Minibinder design against the THUMP domain of methyltransferase K/L

A phenylalanine on a surface helix marks this binding site, forming a hydrophobic patch with a nearby methionine amid mostly charged residues. The target is the THUMP domain of ribosomal RNA large subunit methyltransferase K/L from Mannheimia succiniciproducens, and the binder is a 64-residue miniprotein. All structures and changes in binding described here are computed, not measured.

Target sequence: TQYRALLWSRLSSRILLPIVKTKIYSDLDLYSAVVRQNWLAYFDERVRFLVDFNGTNREIRHTQFGAMRVKDGIVDYFERNGKARPNVDKDYPDIRIHAYLNRDDLVLSLDL

Starting binder: NYDDYYDVKVSDFSEEDIEYLKELLRSYKRNGVKFKYAHSYAALGKKIAEELGDEELKEILKNN

Co-folded model of the target and the binder:
Amino acid sequence: TQYRALLWSRLSSRILLPIVKTKIYSDLDLYSAVVRQNWLAYFDERVRFLVDFNGTNREIRHTQFGAMRVKDGIVDYFERNGKARPNVDKDYPDIRIHAYLNRDDLVLSLDL
Amino acid sequence: NYDDYYDVKVSDFSEEDIEYLKELLRSYKRNGVKFKYAHSYAALGKKIAEELGDEELKEILKNN
């Protein structure tokens, strides 16, 4: 808590905190990779978040589709844990989720 | 469904994108994957079907 706050304060300008690195071969793989993460370890349902999805492949052909599936996985995680769905805020997010897809390789990170 | 496709407009998607969405929804239907597990895609599909009058998409979205 205190050490986490001090770390974030010190490194606030461009921090990509890795959440998962995995291979995905389908739209369902993307959703599954996201919904299985312990998002409550990073933020609670009151946080406003934004998903930046970068890259495409033959299965995820449009970055907005990728962003939508990441969002689905996050909000479904919170619902499955008995929490309200966190809101997306394009203009003033509290947390930005960075997804980078290069061929089959997915990297999800927090971008503070 | 509150924020599943927040700030997404039908005009953001090309005809090719819409055909890809149809392929995905058909695949989910064919494989028994309920649209509740692809909620944002189903919601976008409904919006496109209504705004563009896409009868094929309306049919795909039925009875899942």

At the start, binder Phe13, Tyr20, Leu21 and Tyr41 surround target Phe65, while binder Ser40, Tyr41 and Leu44 cover target Met68. Target Asp27, Arg69 and Asp72 supply hydrogen bonds around this patch. Each round mutates the template, meaning the best binder so far.

In round 1, Tyr37 to Met with Tyr41 to Phe lowers predicted binding. In the template, the loop backbone at Tyr37 hydrogen-bonds to target Arg69, and Tyr41, in helix 2, bonds to target Asp27 and the Phe65 backbone. Phenylalanine lacks the hydroxyl for such bonds, but the variant cannot be placed reliably, and either mutation could be responsible.

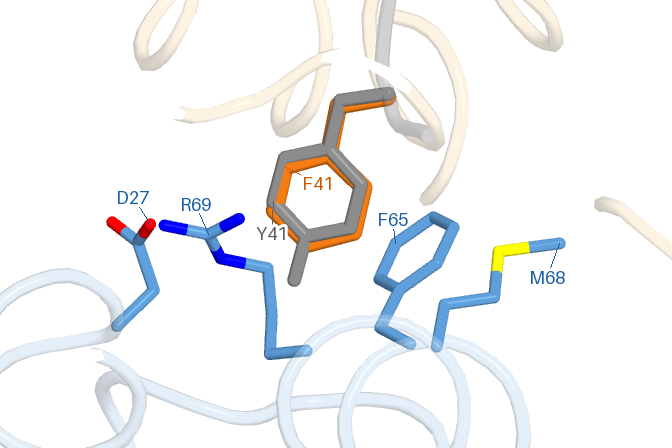
Binder Tyr41 to Phe, with the old side chain gray, the new one orange, and target Asp27, Phe65, Met68 and Arg69 blue. Here and below, any dashes link polar atoms that lie close in one sampled model; the text goes by what most predictions agree on, which may be fewer bonds.

Against the template, round 2's Asp17 to Leu variant roughly ties on predicted affinity. This helix 1 position gives up a hydrogen bond to target His62 and instead rests against both His62 and Phe65, while binder Leu24 also reaches that phenylalanine. Added nonpolar contact may offset the lost bond. The mutation is not kept.

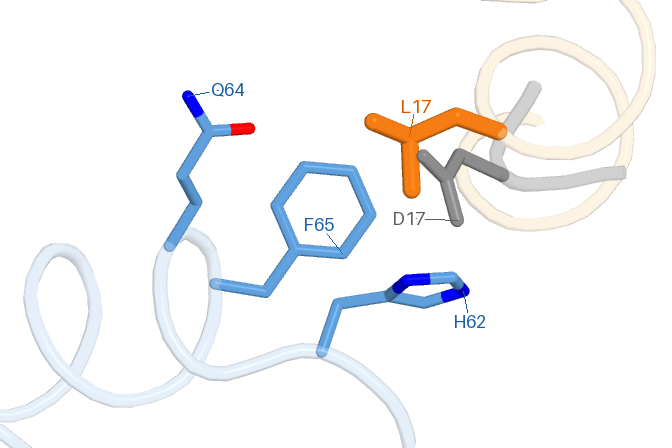
Binder Asp17 to Leu beside target His62, Gln64 and Phe65.

With Ser40 to Arg and Tyr41 to Ser in round 3, the complex is predicted to form far less readily. Ser40, in helix 2, sits against target Met68 and bonds to Asp72 through both backbone and side chain. Arginine may be too long for that space, and serine at 41 cannot cover the patch as a ring does. No dependable pose emerges to check either idea.

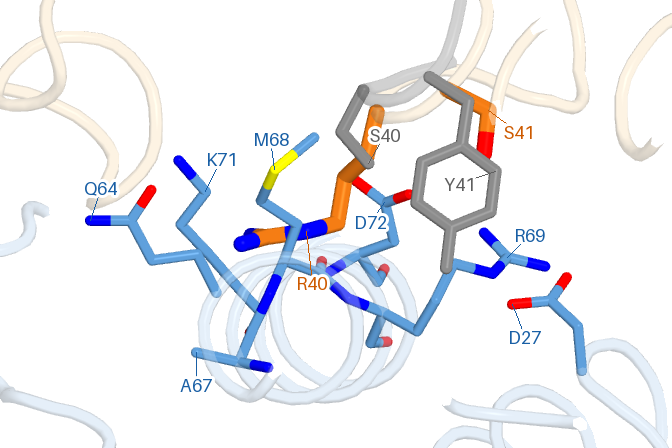
Binder Ser40 to Arg and Tyr41 to Ser, overlaid on the template's pose, near target Met68, Arg69 and Asp72.

Adding Ser40 to Phe and Tyr41 to Arg in round 4 should make binding far weaker. The binder's placement is again uncertain. Phenylalanine removes the hydroxyl that serves target Asp72, and arginine would bring a charge onto the hydrophobic patch beside target Arg69, so both are plausible causes.

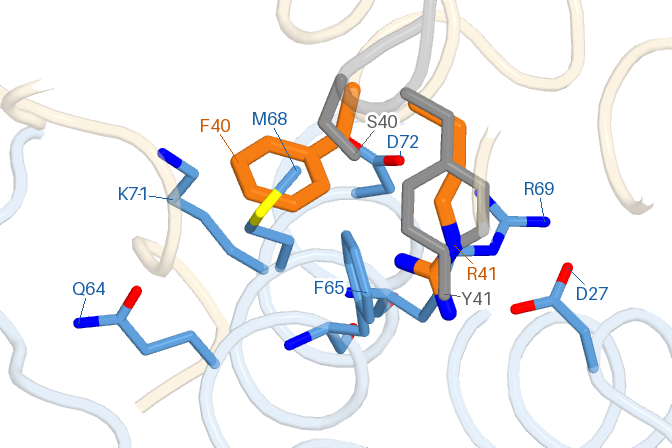
Binder Ser40 to Phe and Tyr41 to Arg, overlaid on the template's pose, near target Phe65, Met68, Arg69 and Asp72.

In round 5, Asn1 to Tyr with Ser40 to Tyr sharply lowers predicted binding. Asn1, at the binder's tip, only grazes target Arg85, so the bulky ring at 40 is the likelier cause, although no reliable structure confirms it. Tyr41 is untouched this time, which suggests that position 40 has its own need for a small side chain.

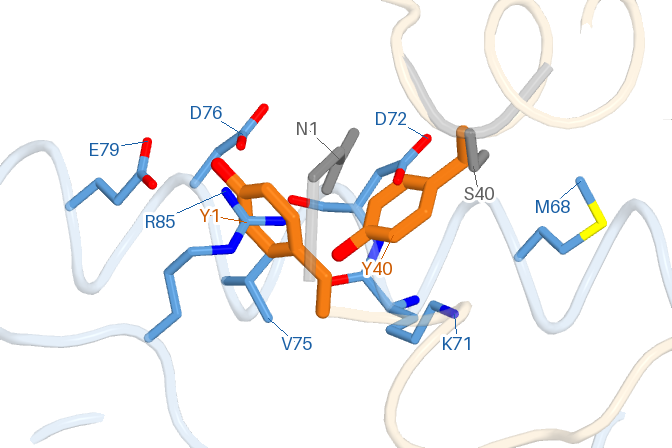
Binder Asn1 to Tyr and Ser40 to Tyr, overlaid on the template's pose, with target Met68, Lys71, Asp72 and Arg85.

Round 6's Tyr20 to Gln variant beats the template on predicted affinity. Like tyrosine, glutamine reaches from helix 1 to the backbone of target Glu59 and lies against Arg61 and Phe65. Binder Tyr41 meanwhile loses its bond to the target's Phe65 backbone. A flexible amide may suit this polar edge, but the contacts do not explain the gain. Gln20 is carried forward.

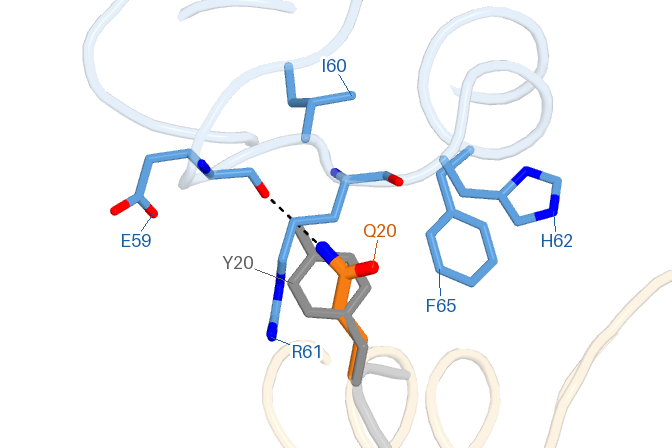
Binder Tyr20 to Gln beside target Glu59, Arg61 and Phe65.

With Tyr5 to Glu, Asp7 to Tyr and Glu23 to Asp in round 7, the complex is expected to form less readily. In the N-terminal loop, position 5 loses its packing against target Val75 and Val88, and position 7 trades a salt bridge with target Lys90 for contact with Val88. In helix 1, the shorter Asp23 loses a faint touch on target Arg61. A new salt bridge from binder Asp4 to target Lys71 apparently does not compensate.

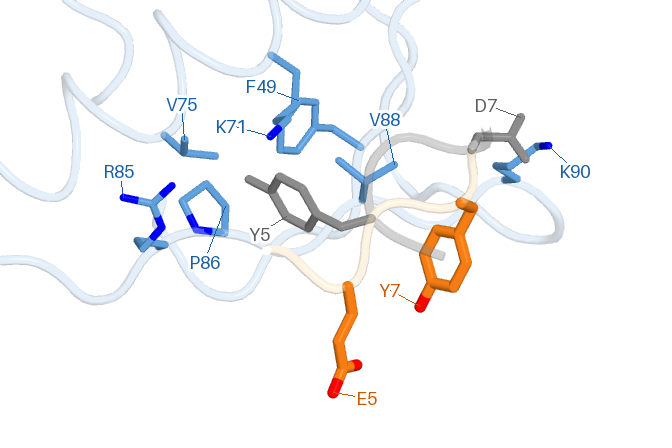
Binder Tyr5 to Glu and Asp7 to Tyr near target Lys71, Val75, Val88 and Lys90.

Introducing Leu24 to Tyr and Tyr41 to Leu in round 8 should make binding tighter. Leu24, in helix 1, touches only target Asp27, whereas tyrosine also reaches Phe65 and hydrogen-bonds to the Glu59 backbone. Leu41 gives up the bond to target Asp27 but still covers Phe65, Met68 and Arg69, so an aliphatic side chain can serve here. Among other shifts, binder Asp12 gains a backbone bond to target His62, and binder His39 loses its bond to target Asp76. Both mutations enter the template, with their separate contributions unresolved.

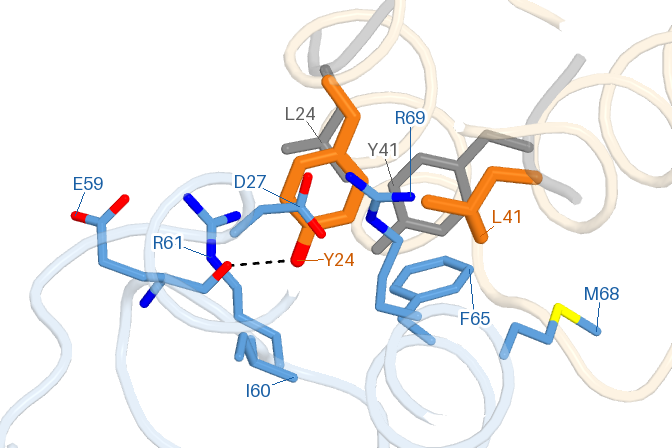
Binder Leu24 to Tyr and Tyr41 to Leu around target Asp27, Glu59, Phe65, Met68 and Arg69.

In round 9, Asn31 to Lys greatly lowers predicted binding. The asparagine, in helix 1, just brushes target Leu28. Lysine makes fuller contact there, and binder Gln20 gains a bond to target Arg61, so the contacts leave the loss unexplained. One possibility is that a charge is poorly tolerated beside the leucine.

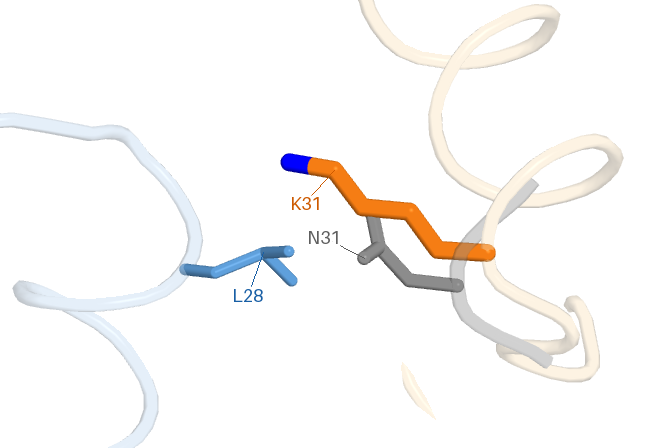
Binder Asn31 to Lys next to target Leu28.

Against the template, round 10's variant with Tyr5 to Asn, Arg26 to Leu and His39 to Ser wins on predicted affinity. Loop position 5 exchanges packing against target Met68, Lys71 and Val88 for a hydrogen bond to Lys71, a natural partner for an amide oxygen. Position 26, in helix 1, has no lasting target contact either way, and position 39, in helix 2, keeps its backbone bond to target Asp72. Binder Val8 loses contact with target Gln64. All three mutations are kept, and none can be credited alone.

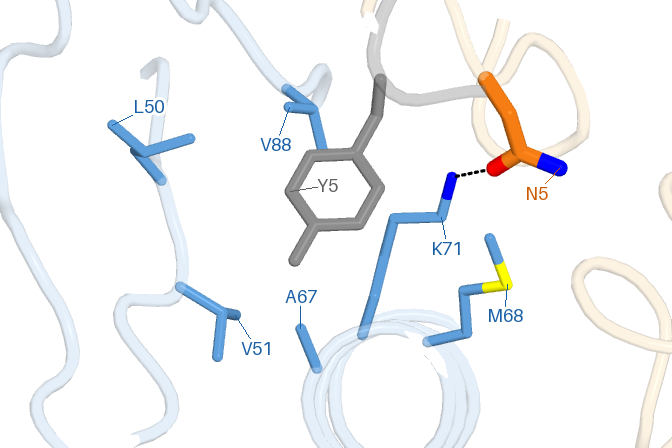
Binder Tyr5 to Asn near target Met68, Lys71 and Val88.

With Asp7 to Tyr, Gln20 to Val and Tyr37 to Leu in round 11, the modelled complex forms far less readily. The binder adopts a different pose, with Tyr7 against target Leu16 and Pro18, Val20 against target Arg4, and Leu37 without a stable partner. Valine cannot reproduce glutamine's bonds to the backbone of target Glu59 and Arg61, which may contribute, but the old contacts with target Lys90 and Arg69 disappear too.

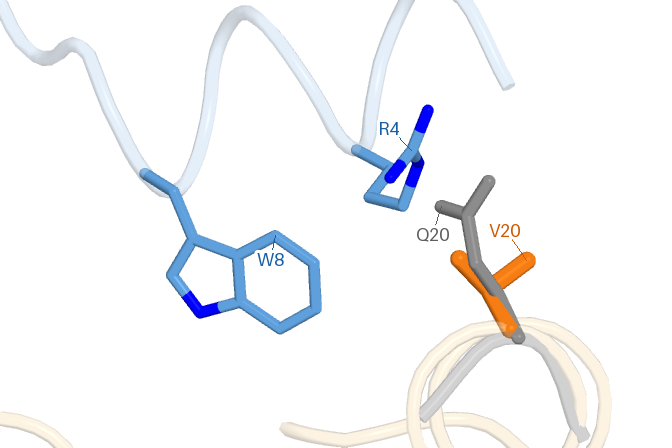
Binder Gln20 to Val, with the template overlaid on the new pose, near target Arg4 and Trp8.

Adding Ser39 to Asn in round 12 should make binding weaker. Both residues bond to target Asp72 through the binder's backbone, so the contacts offer no explanation. Serine may simply fit this part of helix 2 better, and it stays.

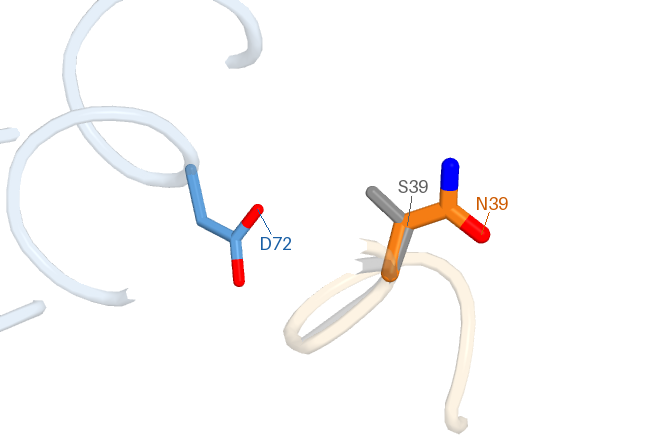
Binder Ser39 to Asn beside target Asp72.

In round 13, Tyr37 to Glu lowers predicted binding by a wide margin. The variant has no trustworthy pose, even though tyrosine's bond to target Arg69 uses backbone atoms that glutamate also has. The ring may hold the binder's loop in shape, which would also fit the losses with methionine and leucine in rounds 1 and 11. An acid near target Asp72 and Asp76 could add repulsion.

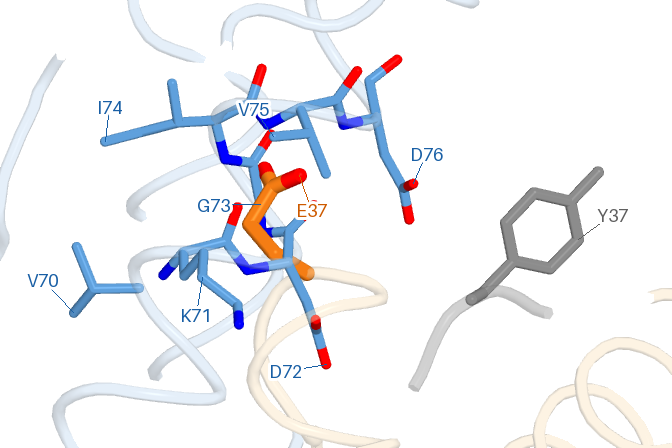
Binder Tyr37 to Glu, overlaid on the template's pose, near target Lys71, Asp72 and Asp76.

Round 14's Asn1 to His variant loses to the template on predicted affinity. Neither terminal residue holds on to the target, and binder Val8 even regains contact with target Gln64. The interface gives no clear reason for the result.

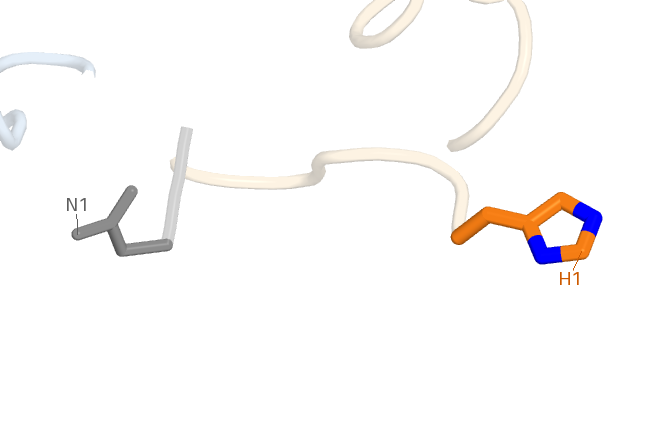
Binder Asn1 to His, with the template overlaid on the new pose and no target residue close enough to draw.

With Val8 to Ser and Val33 to Trp in round 15, the complex is predicted to form far less readily. Both are loop positions. Ser8 swaps valine's nonpolar contact with target Met68 for a hydrogen bond to Gln64. Trp33 presses against target Leu28 and Tyr31, where valine scarcely reaches Leu28. Uncovering the methionine or crowding the edge of the site could each be costly.

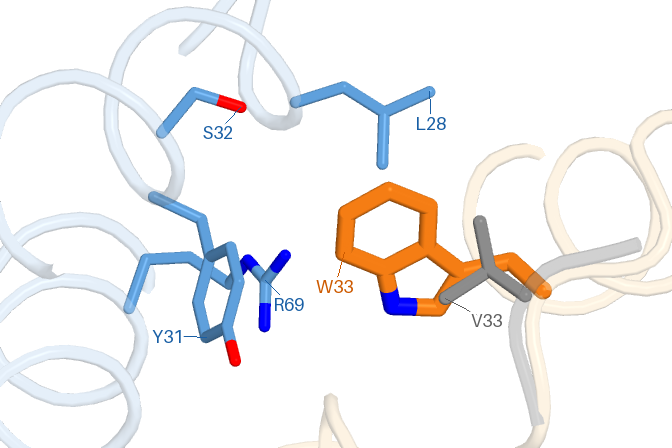
Binder Val33 to Trp beside target Leu28 and Tyr31.

Introducing Asp7 to Ser in round 16 should make binding much weaker. The loop aspartate lies against target Lys90, while serine hardly meets it. Losing the attraction between acid and lysine is a likely cause, consistent with the poorer predictions for both variants carrying tyrosine here.

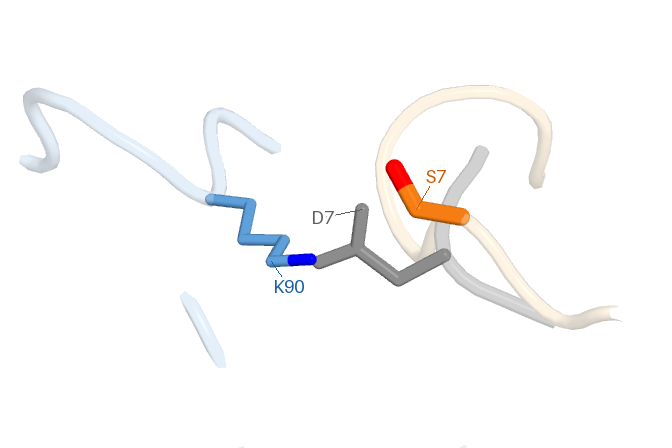
Binder Asp7 to Ser next to target Lys90.

In round 17, Tyr2 to Trp lowers predicted binding. Tyr2, in the N-terminal loop, rests against target Arg85 and uses its backbone to bond to target Lys71. Tryptophan maintains neither contact, perhaps because its larger ring cannot settle in the same place.

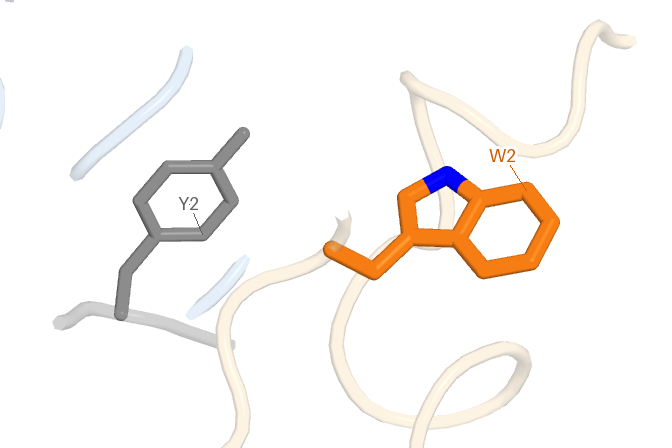
Binder Tyr2 to Trp, with the template overlaid on the new pose and no target residue close enough to draw.

Against the template, round 18's Tyr24 to Leu variant loses on predicted affinity. Restoring the original leucine preserves contact with target Asp27 but removes the packing against Phe65 and the bond to the Glu59 backbone. Binder Asp17 also comes away from target Phe65. This reversal isolates one half of round 8 and indicates that Tyr24 contributes in its own right.

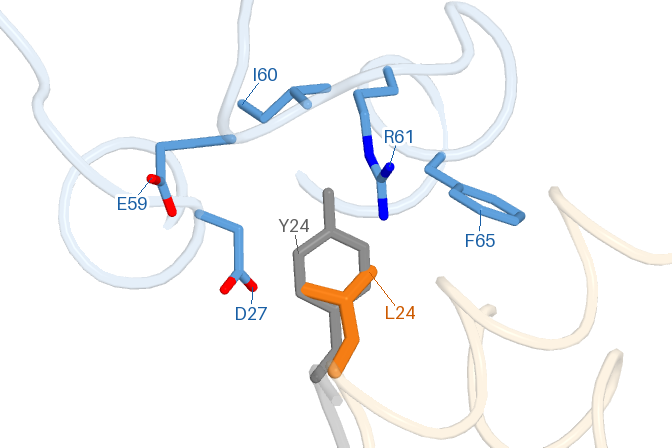
Binder Tyr24 to Leu among target Asp27, Glu59 and Phe65.

With Tyr24 to Ile in round 19, the complex is expected to form far less readily. Isoleucine only skims target Asp27 and Phe65 and makes no bond to Glu59, and binder Asp17 again loses its contact with the phenylalanine. Branching close to the backbone may limit its reach and suit helix 1 less well than leucine does.

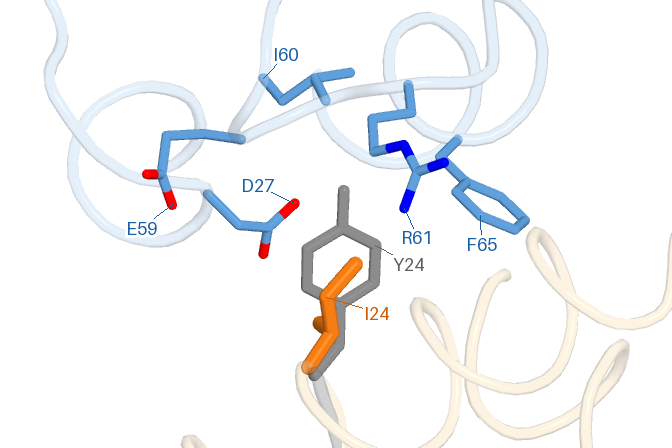
Binder Tyr24 to Ile among target Asp27, Glu59 and Phe65.

The best design overall is the template from round 10, which is predicted to bind far better than the starting binder. It carries Tyr5 to Asn, Tyr20 to Gln, Leu24 to Tyr, Arg26 to Leu, His39 to Ser and Tyr41 to Leu, and its interface is modelled with confidence.

Final binder: NYDDNYDVKVSDFSEEDIEQLKEYLLSYKRNGVKFKYASSLAALGKKIAEELGDEELKEILKNN

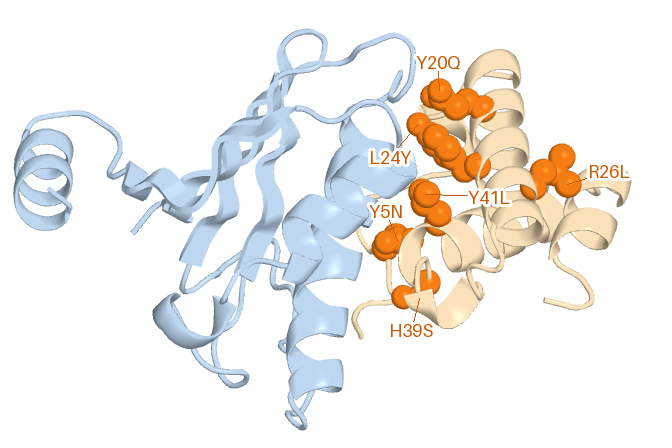
The final complex, with the target pale blue, the binder pale orange and the side chains that differ from the start as orange spheres.

The predictions favor a binder that covers target Phe65 and Met68 with nonpolar side chains, here Val8, Phe13, Leu21, Leu41 and Leu44. At binder position 24 they prefer tyrosine, which joins that cover while bonding to the target's Glu59 backbone, and at position 20 they prefer glutamine to tyrosine. Facing target Asp72, they favor small polar residues, with serine at binder positions 39 and 40. Around the rim, binder Tyr28 bonds to target Asp27 and Arg69, though like Phe13, Leu21 and Leu44 it is untested by mutation. Single mutations support keeping binder Tyr37 near target Arg69, binder Tyr2 against target Arg85, and an acid at binder position 7 beside target Lys90.

The predictions disfavor leucine or isoleucine at binder position 24, lysine at 31 and glutamate at 37. On the less direct evidence of combined mutations, they also disfavor bulky residues at 40 and polar or charged replacements at 8 and 41, where the binder covers the target's hydrophobic patch.